Biochemist: The target is the biopolymer transporter ExbD from Zunongwangia, possibly just one domain of it: MGINAQSSIENNNVFYLNVFINANKTIYVEEEKTSFQDVQNQVTKMLRKQPFKLDQQIIFRIFGDKDLDMGYIIDVNAEMRKAIQENIKTERYLLETKKLNIDGQNWFQKIDLKALKQ

The binder is an antibody Fv, numbered sequentially along each chain: VH: EVQLVESGGGLVQPGRSLKLSCLASGSTSSIGQMKWIRQAPGKGLEWVASIYRNTGNTYYADTVKGRFTISRDNARNTLYLQMTSLRSEDTALYYCAAKPSPAYNEGIYFWGPGTVVTVSS VL: EIVLTQSPTTMAASPGEKVTLNCLASSSVDIITWYQQKSGASPKLWIYGTSNLVSGVPNRFSGSGSGTSYSLAISSMEAEDVATYYCLHDLNGNTGTFGAGTKLELK

Folding the sequences together gives this model.
Amino acid sequence: MGINAQSSIENNNVFYLNVFINANKTIYVEEEKTSFQDVQNQVTKMLRKQPFKLDQQIIFRIFGDKDLDMGYIIDVNAEMRKAIQENIKTERYLLETKKLNIDGQNWFQKIDLKALKQ
Amino acid sequence: EVQLVESGGGLVQPGRSLKLSCLASGSTSSIGQMKWIRQAPGKGLEWVASIYRNTGNTYYADTVKGRFTISRDNARNTLYLQMTSLRSEDTALYYCAAKPSPAYNEGIYFWGPGTVVTVSS
Amino acid sequence: EIVLTQSPTTMAASPGEKVTLNCLASSSVDIITWYQQKSGASPKLWIYGTSNLVSGVPNRFSGSGSGTSYSLAISSMEAEDVATYYCLHDLNGNTGTFGAGTKLELK
Repeated sequence: MGINAQSSIENNNVFYLNVFINANKTIYVEEEKTSFQDVQNQVTKMLRKQPFKLDQQIIFRIFGDKDLDMGYIIDVNAEMRKAIQENIKTERYLLETKKLNIDGQNWFQKIDLKALKQ
Repeated sequence: EVQLVESGGGLVQPGRSLKLSCLASGSTSSIGQMKWIRQAPGKGLEWVASIYRNTGNTYYADTVKGRFTISRDNARNTLYLQMTSLRSEDTALYYCAAKPSPAYNEGIYFWGPGTVVTVSS
Repeated sequence: EIVLTQSPTTMAASPGEKVTLNCLASSSVDIITWYQQKSGASPKLWIYGTSNLVSGVPNRFSGSGSGTSYSLAISSMEAEDVATYYCLHDLNGNTGTFGAGTKLELK
């Protein structure tokens, strides 16, 4: 049944921006493979495409391999935050990317967010 | 709703200084970035300066850099433009304008009615 | 250093005519935003993200383009569409570059 399949209610007016980092430090901003140096620009590009909505909240989500150095994850988050000059909540999820066979494009479709709650 | 109302415009001689204010009211938490945009008589719109409400980071057009200072007082919901070394080319209607929060939105959605600055001998 | 060139400078159209206003960027940009300003009034955000209409903007308006070439179109001119239209590029969200505007008049 997963962790909490029947009780989750997401907030309205929330835009999630998802980043994935595999065991080899390969970064995907949504579906786009992105070098560390380009993280800020890729996040900016994706934010600028969003429809205008008053009072929209933005939440960053970082899905990282469990064996990654936390300092690297923090550094990626710092690059993401440069794209927007406001306080942004960040949710972090740890994955066993090798066991889940998750390495590349369409990575988000291969995970069950409810099963991954931290 | 957000309302923006500018004040402080007037007639000044070249080389003098003038300080503009913009009072924000209503749902002011909906404002992410504030701007001054000016329009010379019979001319188009020209961006002057921007400030982020939360970080206080500022940006200026080259035509005013070093002469104008944008600032804000979040407790009073007020935006300022301190103008010094004024030139006749600075004669314009000065709009207070703002992007909604979060300010990644590129749309300048909120506009005041403007305050007139005339720089003339 | 982006310059936006709007053409034509002035345009007249009869009721029912299709209108196209152009905005040419000096180098490639990602997004163009459009503003409508009626005589004696403050500008209004009209089209954002190149092609998205602000709520309340009539469906006869549209925006399109990519790279250096962008346009605002009106499928059927109406008297209330008389205004000056400005395009804007907001570099990294921090600054702003307006075109000089196109004044749209009723023929």

How does it sit?

Structural biologist: The prediction cannot place it reliably on the target. All structures and binding outcomes here are computed, not measured.

Biochemist: What happens with heavy-chain Tyr52→Arg in CDR-H2, heavy-chain Ser101→Pro in CDR-H3 and light-chain Tyr48→Lys in the framework?

Structural biologist: None of the old residues has a definable contact. The combination is expected to reduce affinity. Placement stays uncertain, so contacts offer no explanation, and the starting design stands.

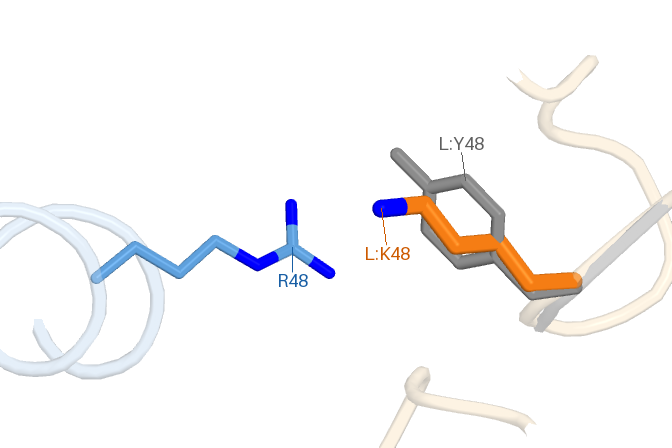
Light-chain Tyr48→Lys with target Arg48, the old binder overlaid on the new pose, with the old side chain gray, the new one orange and target residues blue. These views use one predicted model apiece and draw its polar contacts as dashes; the discussion ignores those that don't recur across predictions.

Biochemist: And heavy-chain Asn54→Asp with Tyr104→His?

Structural biologist: These CDR-H2 and CDR-H3 residues also have no known partners. The pair is expected to enhance affinity and becomes the best design so far. A defined pose emerges: Asp54 lies against target Glu86 and Asn87, hydrogen-bonding to the Asn87 backbone. His104 rests on target Leu47 and Ile58 and hydrogen-bonds to the Leu47 backbone. Those bonds may anchor both loops, though neither change can be credited separately.

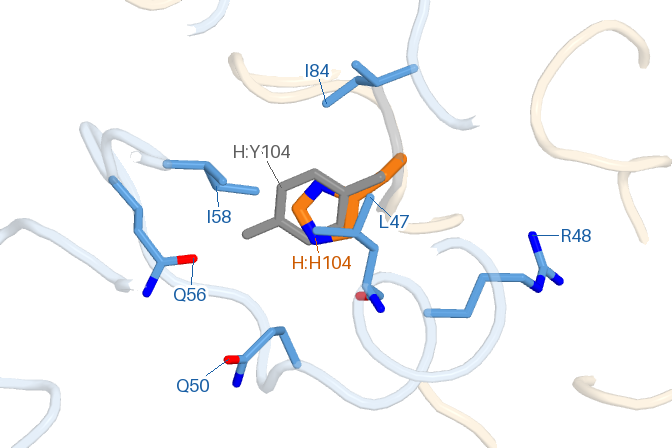
Heavy-chain Tyr104→His with target Leu47, Arg48, Gln50, Gln56, Ile58 and Ile84.

Biochemist: From there, what about heavy-chain Tyr52→Phe and Gly107→Ala?

Structural biologist: Tyr52 leans on target Gln85, while Gly107 in CDR-H3 has no consistent contact. Together they are expected to enhance affinity, and both carry forward. The new phenylalanine still meets Gln85, and Ala107 reaches target Phe52, plausibly adding hydrophobic contact. Heavy-chain Arg53 forms a salt bridge with target Glu86, although heavy-chain Asp54 now sits near that like charge. Light-chain Asp90 gains a backbone hydrogen bond to target Arg48.

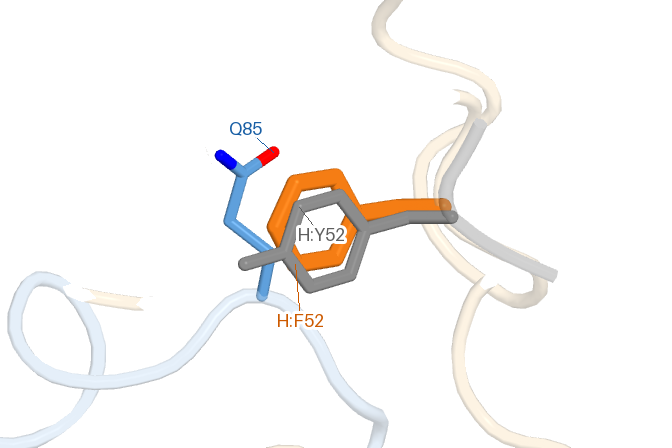
Heavy-chain Tyr52→Phe with target Gln85.

Biochemist: How does heavy-chain Thr55→Ser with light-chain Tyr48→Trp fare?

Structural biologist: Thr55 in CDR-H2 both packs against and hydrogen-bonds to target Gln85, and Tyr48 covers target Pro51 and Phe52. This design is expected to reduce affinity and is dropped. Serine keeps the bond but loses the packing, while tryptophan extends to target Gln50. The missing methyl group or the bulkier ring could be responsible.

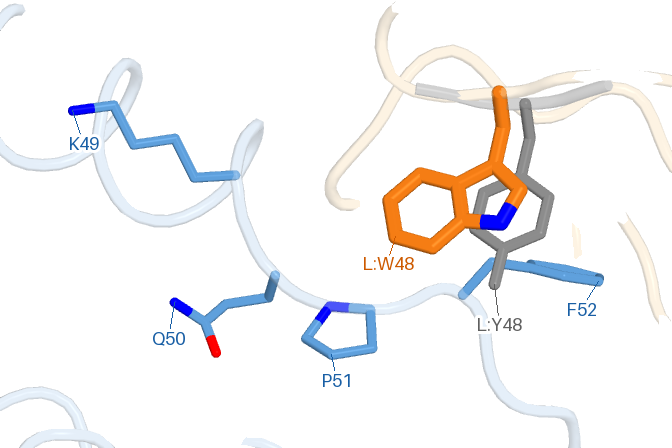
Light-chain Tyr48→Trp with target Lys49, Gln50, Pro51 and Phe52.

Biochemist: What about light-chain Tyr48→Thr alone?

Structural biologist: It replaces that same ring over target Pro51 and Phe52. The change is expected to enhance affinity, so it joins the best design so far. Threonine keeps only the Phe52 contact, and light-chain Leu45 now meets that ring too, while heavy-chain Pro102 leaves target Gln56. I infer that a compact side chain lets the target's ring settle against the framework.

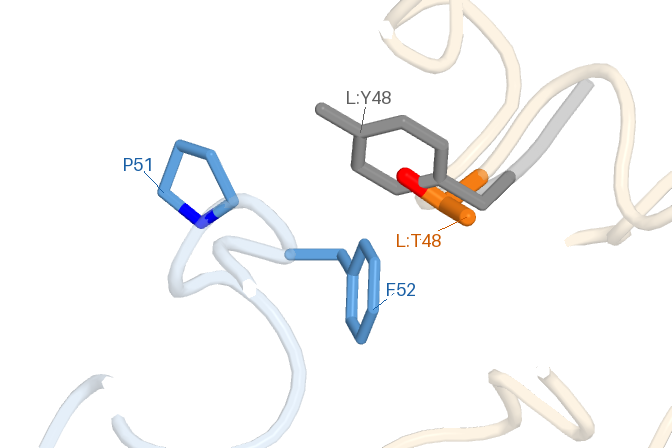
Light-chain Tyr48→Thr with target Pro51 and Phe52.

Biochemist: And heavy-chain Phe52→Tyr with Pro102→Val?

Structural biologist: The phenylalanine rests on target Gln85, and Pro102 in CDR-H3 on target Ile58. They are expected to reduce affinity, so neither stays. Tyrosine touches Gln85 and target Glu86, and valine meets target Gln56 instead of Ile58. Heavy-chain Asp54 loses its packing on target Glu86 and Asn87, and heavy-chain Ser101 its hydrogen bond to Glu86. Both loops may be shifting unfavorably.

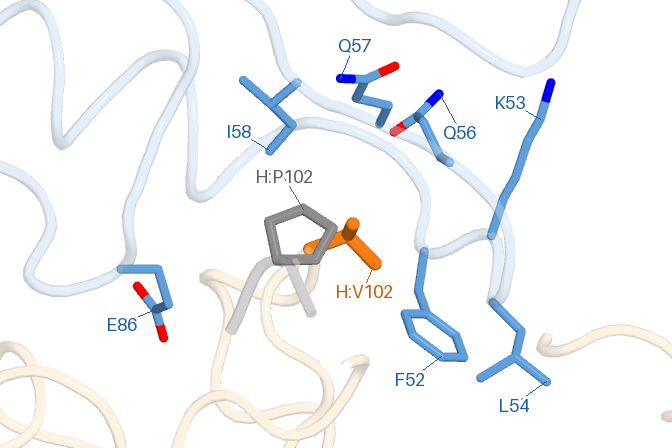
Heavy-chain Pro102→Val with target Phe52, Lys53, Leu54, Gln56, Gln57, Ile58 and Glu86.

Biochemist: What comes of heavy-chain Ala103→Ser and Asn105→Leu, plus light-chain Val54→Ala?

Structural biologist: In CDR-H3, Ala103 makes a backbone hydrogen bond to target Glu86, and Asn105 grazes target Gln50 and Phe52. Val54 in CDR-L2 has no lasting contact. Affinity is expected to stay about the same, and the changes are not kept. Ser103 adds a side-chain bond to Glu86, Leu105 packs against target Arg48 and Phe52, and Ala54 remains unengaged. The added contacts don't explain the flat result.

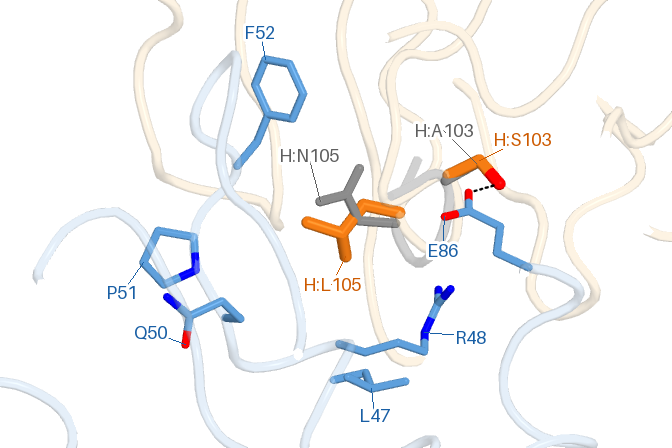
Heavy-chain Asn105→Leu and Ala103→Ser with target Leu47, Arg48, Gln50, Pro51, Phe52 and Glu86.

Biochemist: And heavy-chain Gly32→Ile, in CDR-H1?

Structural biologist: The glycine only brushes target Glu86. Isoleucine is expected to reduce affinity, so glycine stays. The new side chain presses on Glu86, and CDR-H3 gains contacts with target Arg48, Ile58 and Ile84. However, heavy-chain Ser101 loses its bond to Glu86, and heavy-chain Asp54 its packing on target Asn87. Hydrophobic bulk probably crowds a carboxylate that prefers polar partners.

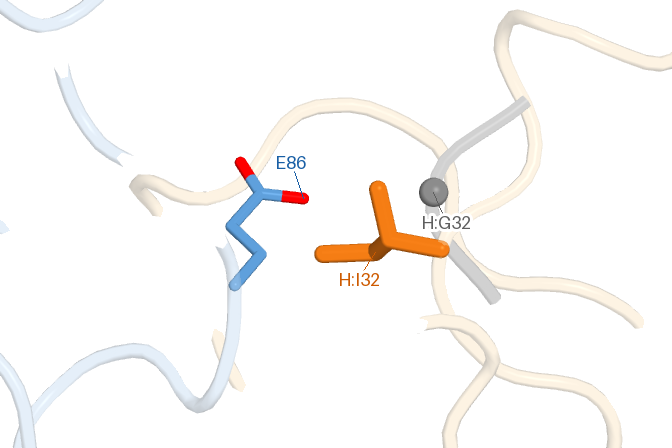
Heavy-chain Gly32→Ile with target Glu86.

Biochemist: What about heavy-chain Pro102→Ala with light-chain Asp30→Gly?

Structural biologist: Pro102 sits on target Ile58, and Asp30 in CDR-L1 forms a salt bridge with target Arg48. This pair is expected to reduce affinity sharply and is discarded. The antibody can no longer be placed reliably. Losing proline's rigidity and packing, the charge pair, or both could account for that.

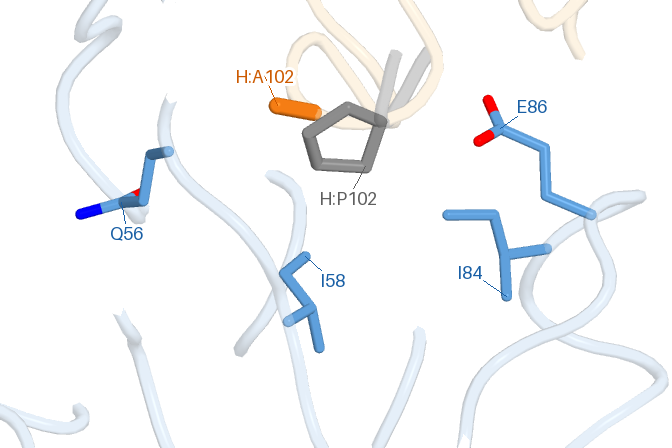
Heavy-chain Pro102→Ala, overlaid on the earlier design's pose, with target Gln56, Ile58, Ile84 and Glu86.

Biochemist: How about heavy-chain Gly32→Leu and Phe52→Ile, with light-chain Thr48→Pro?

Structural biologist: In that order, the old residues skim target Glu86, lie on target Gln85 and meet target Phe52. The set is expected to reduce affinity and is left behind. Each replacement packs against the same partner, and CDR-H3 gains contacts with target Leu47, Gln50 and Phe52. But heavy-chain Thr55 and Asn57 lose their hydrogen bonds to Gln85, and Thr55 its packing too. That polar network may be worth more than the gains.

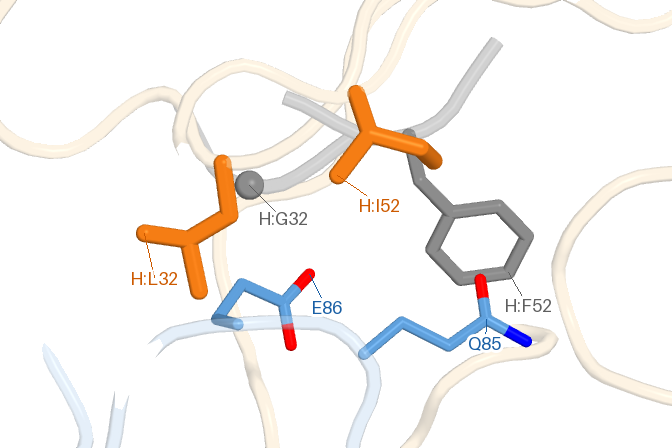
Heavy-chain Phe52→Ile and Gly32→Leu with target Gln85 and Glu86.

Biochemist: And heavy-chain Ala103→Pro and His104→Gly, with light-chain Asn92→Leu?

Structural biologist: Ala103 bonds through its backbone to target Glu86, His104 rests on target Leu47 and Ile58, and Asn92 in CDR-L3 lightly touches target Thr44 and Arg48. These changes are expected to reduce affinity, and none is retained. Proline, lacking an amide hydrogen, loses the bond, and glycine has no stable contact. Leu92 packs on Thr44 and heavy-chain Tyr59 on target Gln85, apparently too little to offset the loosened CDR-H3 tip.

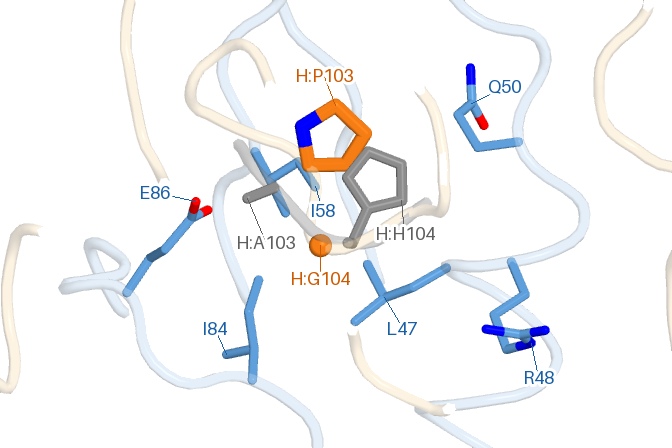
Heavy-chain His104→Gly and Ala103→Pro with target Leu47, Arg48, Gln50, Ile58, Ile84 and Glu86.

Biochemist: What if heavy-chain Lys99→Leu accompanies heavy-chain Ala103→Ser and Asn105→Leu?

Structural biologist: Lys99 in CDR-H3 makes no regular contact. Ala103 has its backbone bond to target Glu86, and Asn105 skims target Gln50 and Phe52. The trio is expected to enhance affinity, giving a new best design so far. Ser103 again adds a bond to Glu86, and Leu105 meets target Arg48 and Phe52. Heavy-chain His104 gains a backbone bond to Arg48, while heavy-chain Ser101 loses its bond to Glu86 and heavy-chain Glu106 its salt bridge with Arg48. Leu99 stays off the target but may help shape the loop. Alternatively, light-chain Val54→Ala may have masked the other two changes' benefit earlier.

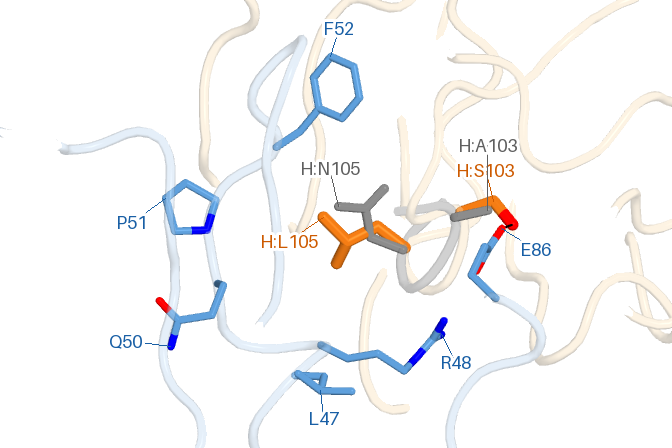
Heavy-chain Asn105→Leu and Ala103→Ser with target Leu47, Arg48, Gln50, Pro51, Phe52 and Glu86.

Biochemist: What does light-chain Ile31→Leu do?

Structural biologist: This CDR-L1 residue lies along target Arg48. The swap is expected to leave affinity essentially unchanged, so isoleucine remains. Leucine makes the same contact, suggesting that either shape suits the arginine's aliphatic stretch.

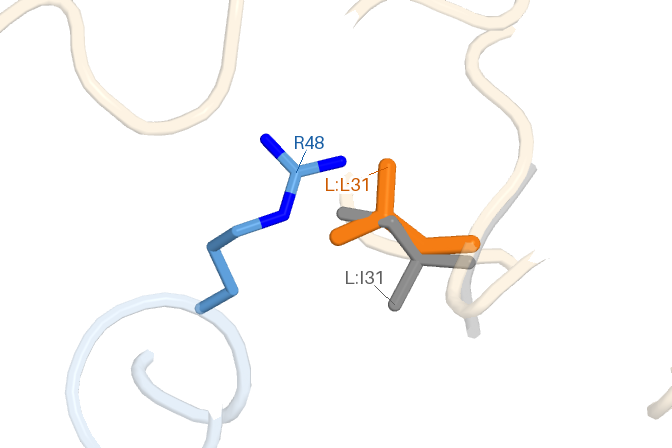
Light-chain Ile31→Leu with target Arg48.

Biochemist: And heavy-chain Phe52→Tyr by itself?

Structural biologist: The ring still rests on target Gln85. Adding the hydroxyl is expected to reduce affinity, so phenylalanine stays. Tyrosine keeps that contact, heavy-chain Ser101 regains its bond to target Glu86, and heavy-chain Phe110 reaches target Leu54. Those contacts don't explain the decline; perhaps the hydroxyl sheds water without finding a partner.

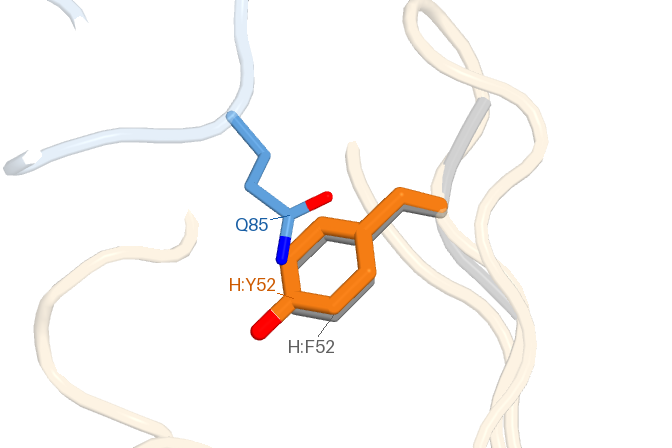
Heavy-chain Phe52→Tyr with target Gln85.

Biochemist: Which design is best overall?

Structural biologist: The one carrying heavy-chain Tyr52→Phe, Asn54→Asp, Lys99→Leu, Ala103→Ser, Tyr104→His, Asn105→Leu and Gly107→Ala, plus light-chain Tyr48→Thr. Its predicted interface is well defined, and its changes are expected to enhance affinity greatly over the start. Its sequences are: VH: EVQLVESGGGLVQPGRSLKLSCLASGSTSSIGQMKWIRQAPGKGLEWVASIFRDTGNTYYADTVKGRFTISRDNARNTLYLQMTSLRSEDTALYYCAALPSPSHLEAIYFWGPGTVVTVSS VL: EIVLTQSPTTMAASPGEKVTLNCLASSSVDIITWYQQKSGASPKLWITGTSNLVSGVPNRFSGSGSGTSYSLAISSMEAEDVATYYCLHDLNGNTGTFGAGTKLELK

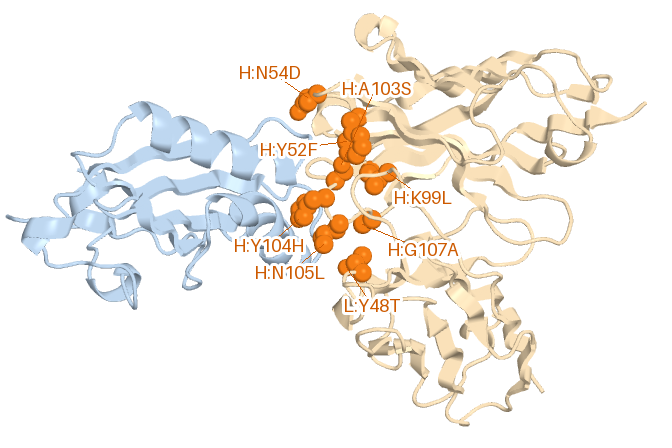
The whole final complex, with the target pale blue, the binder pale orange and side chains that differ from the start as orange spheres.

Biochemist: So what does this target want from a binder?

Structural biologist: The predictions favor nonpolar cover for the target's Phe52 loop, from heavy-chain Pro100, Leu105, Ala107 and Tyr109 and light-chain Leu45, with a compact threonine at light-chain 48. Target Arg48, on a helix, takes an acidic partner in light-chain Asp30 and aliphatic flanks such as light-chain Ile31 and Leu91. Heavy-chain Pro102 fits against target Ile58, and heavy-chain His104 combines packing with hydrogen bonding around target Leu47.

At the target's Gln85 to Asn87 loop, they favor hydrogen-bonding groups from heavy-chain Asp54, Thr55, Asn57, Tyr59 and Ser103, beside phenylalanine at heavy-chain 52. They argue against tyrosine there and against hydrophobic bulk at heavy-chain 32. Less certainly, since those changes came in groups, they discourage removing heavy-chain Pro102, heavy-chain His104 or light-chain Asp30, and trading the hydrogen bonds to target Gln85 for extra packing.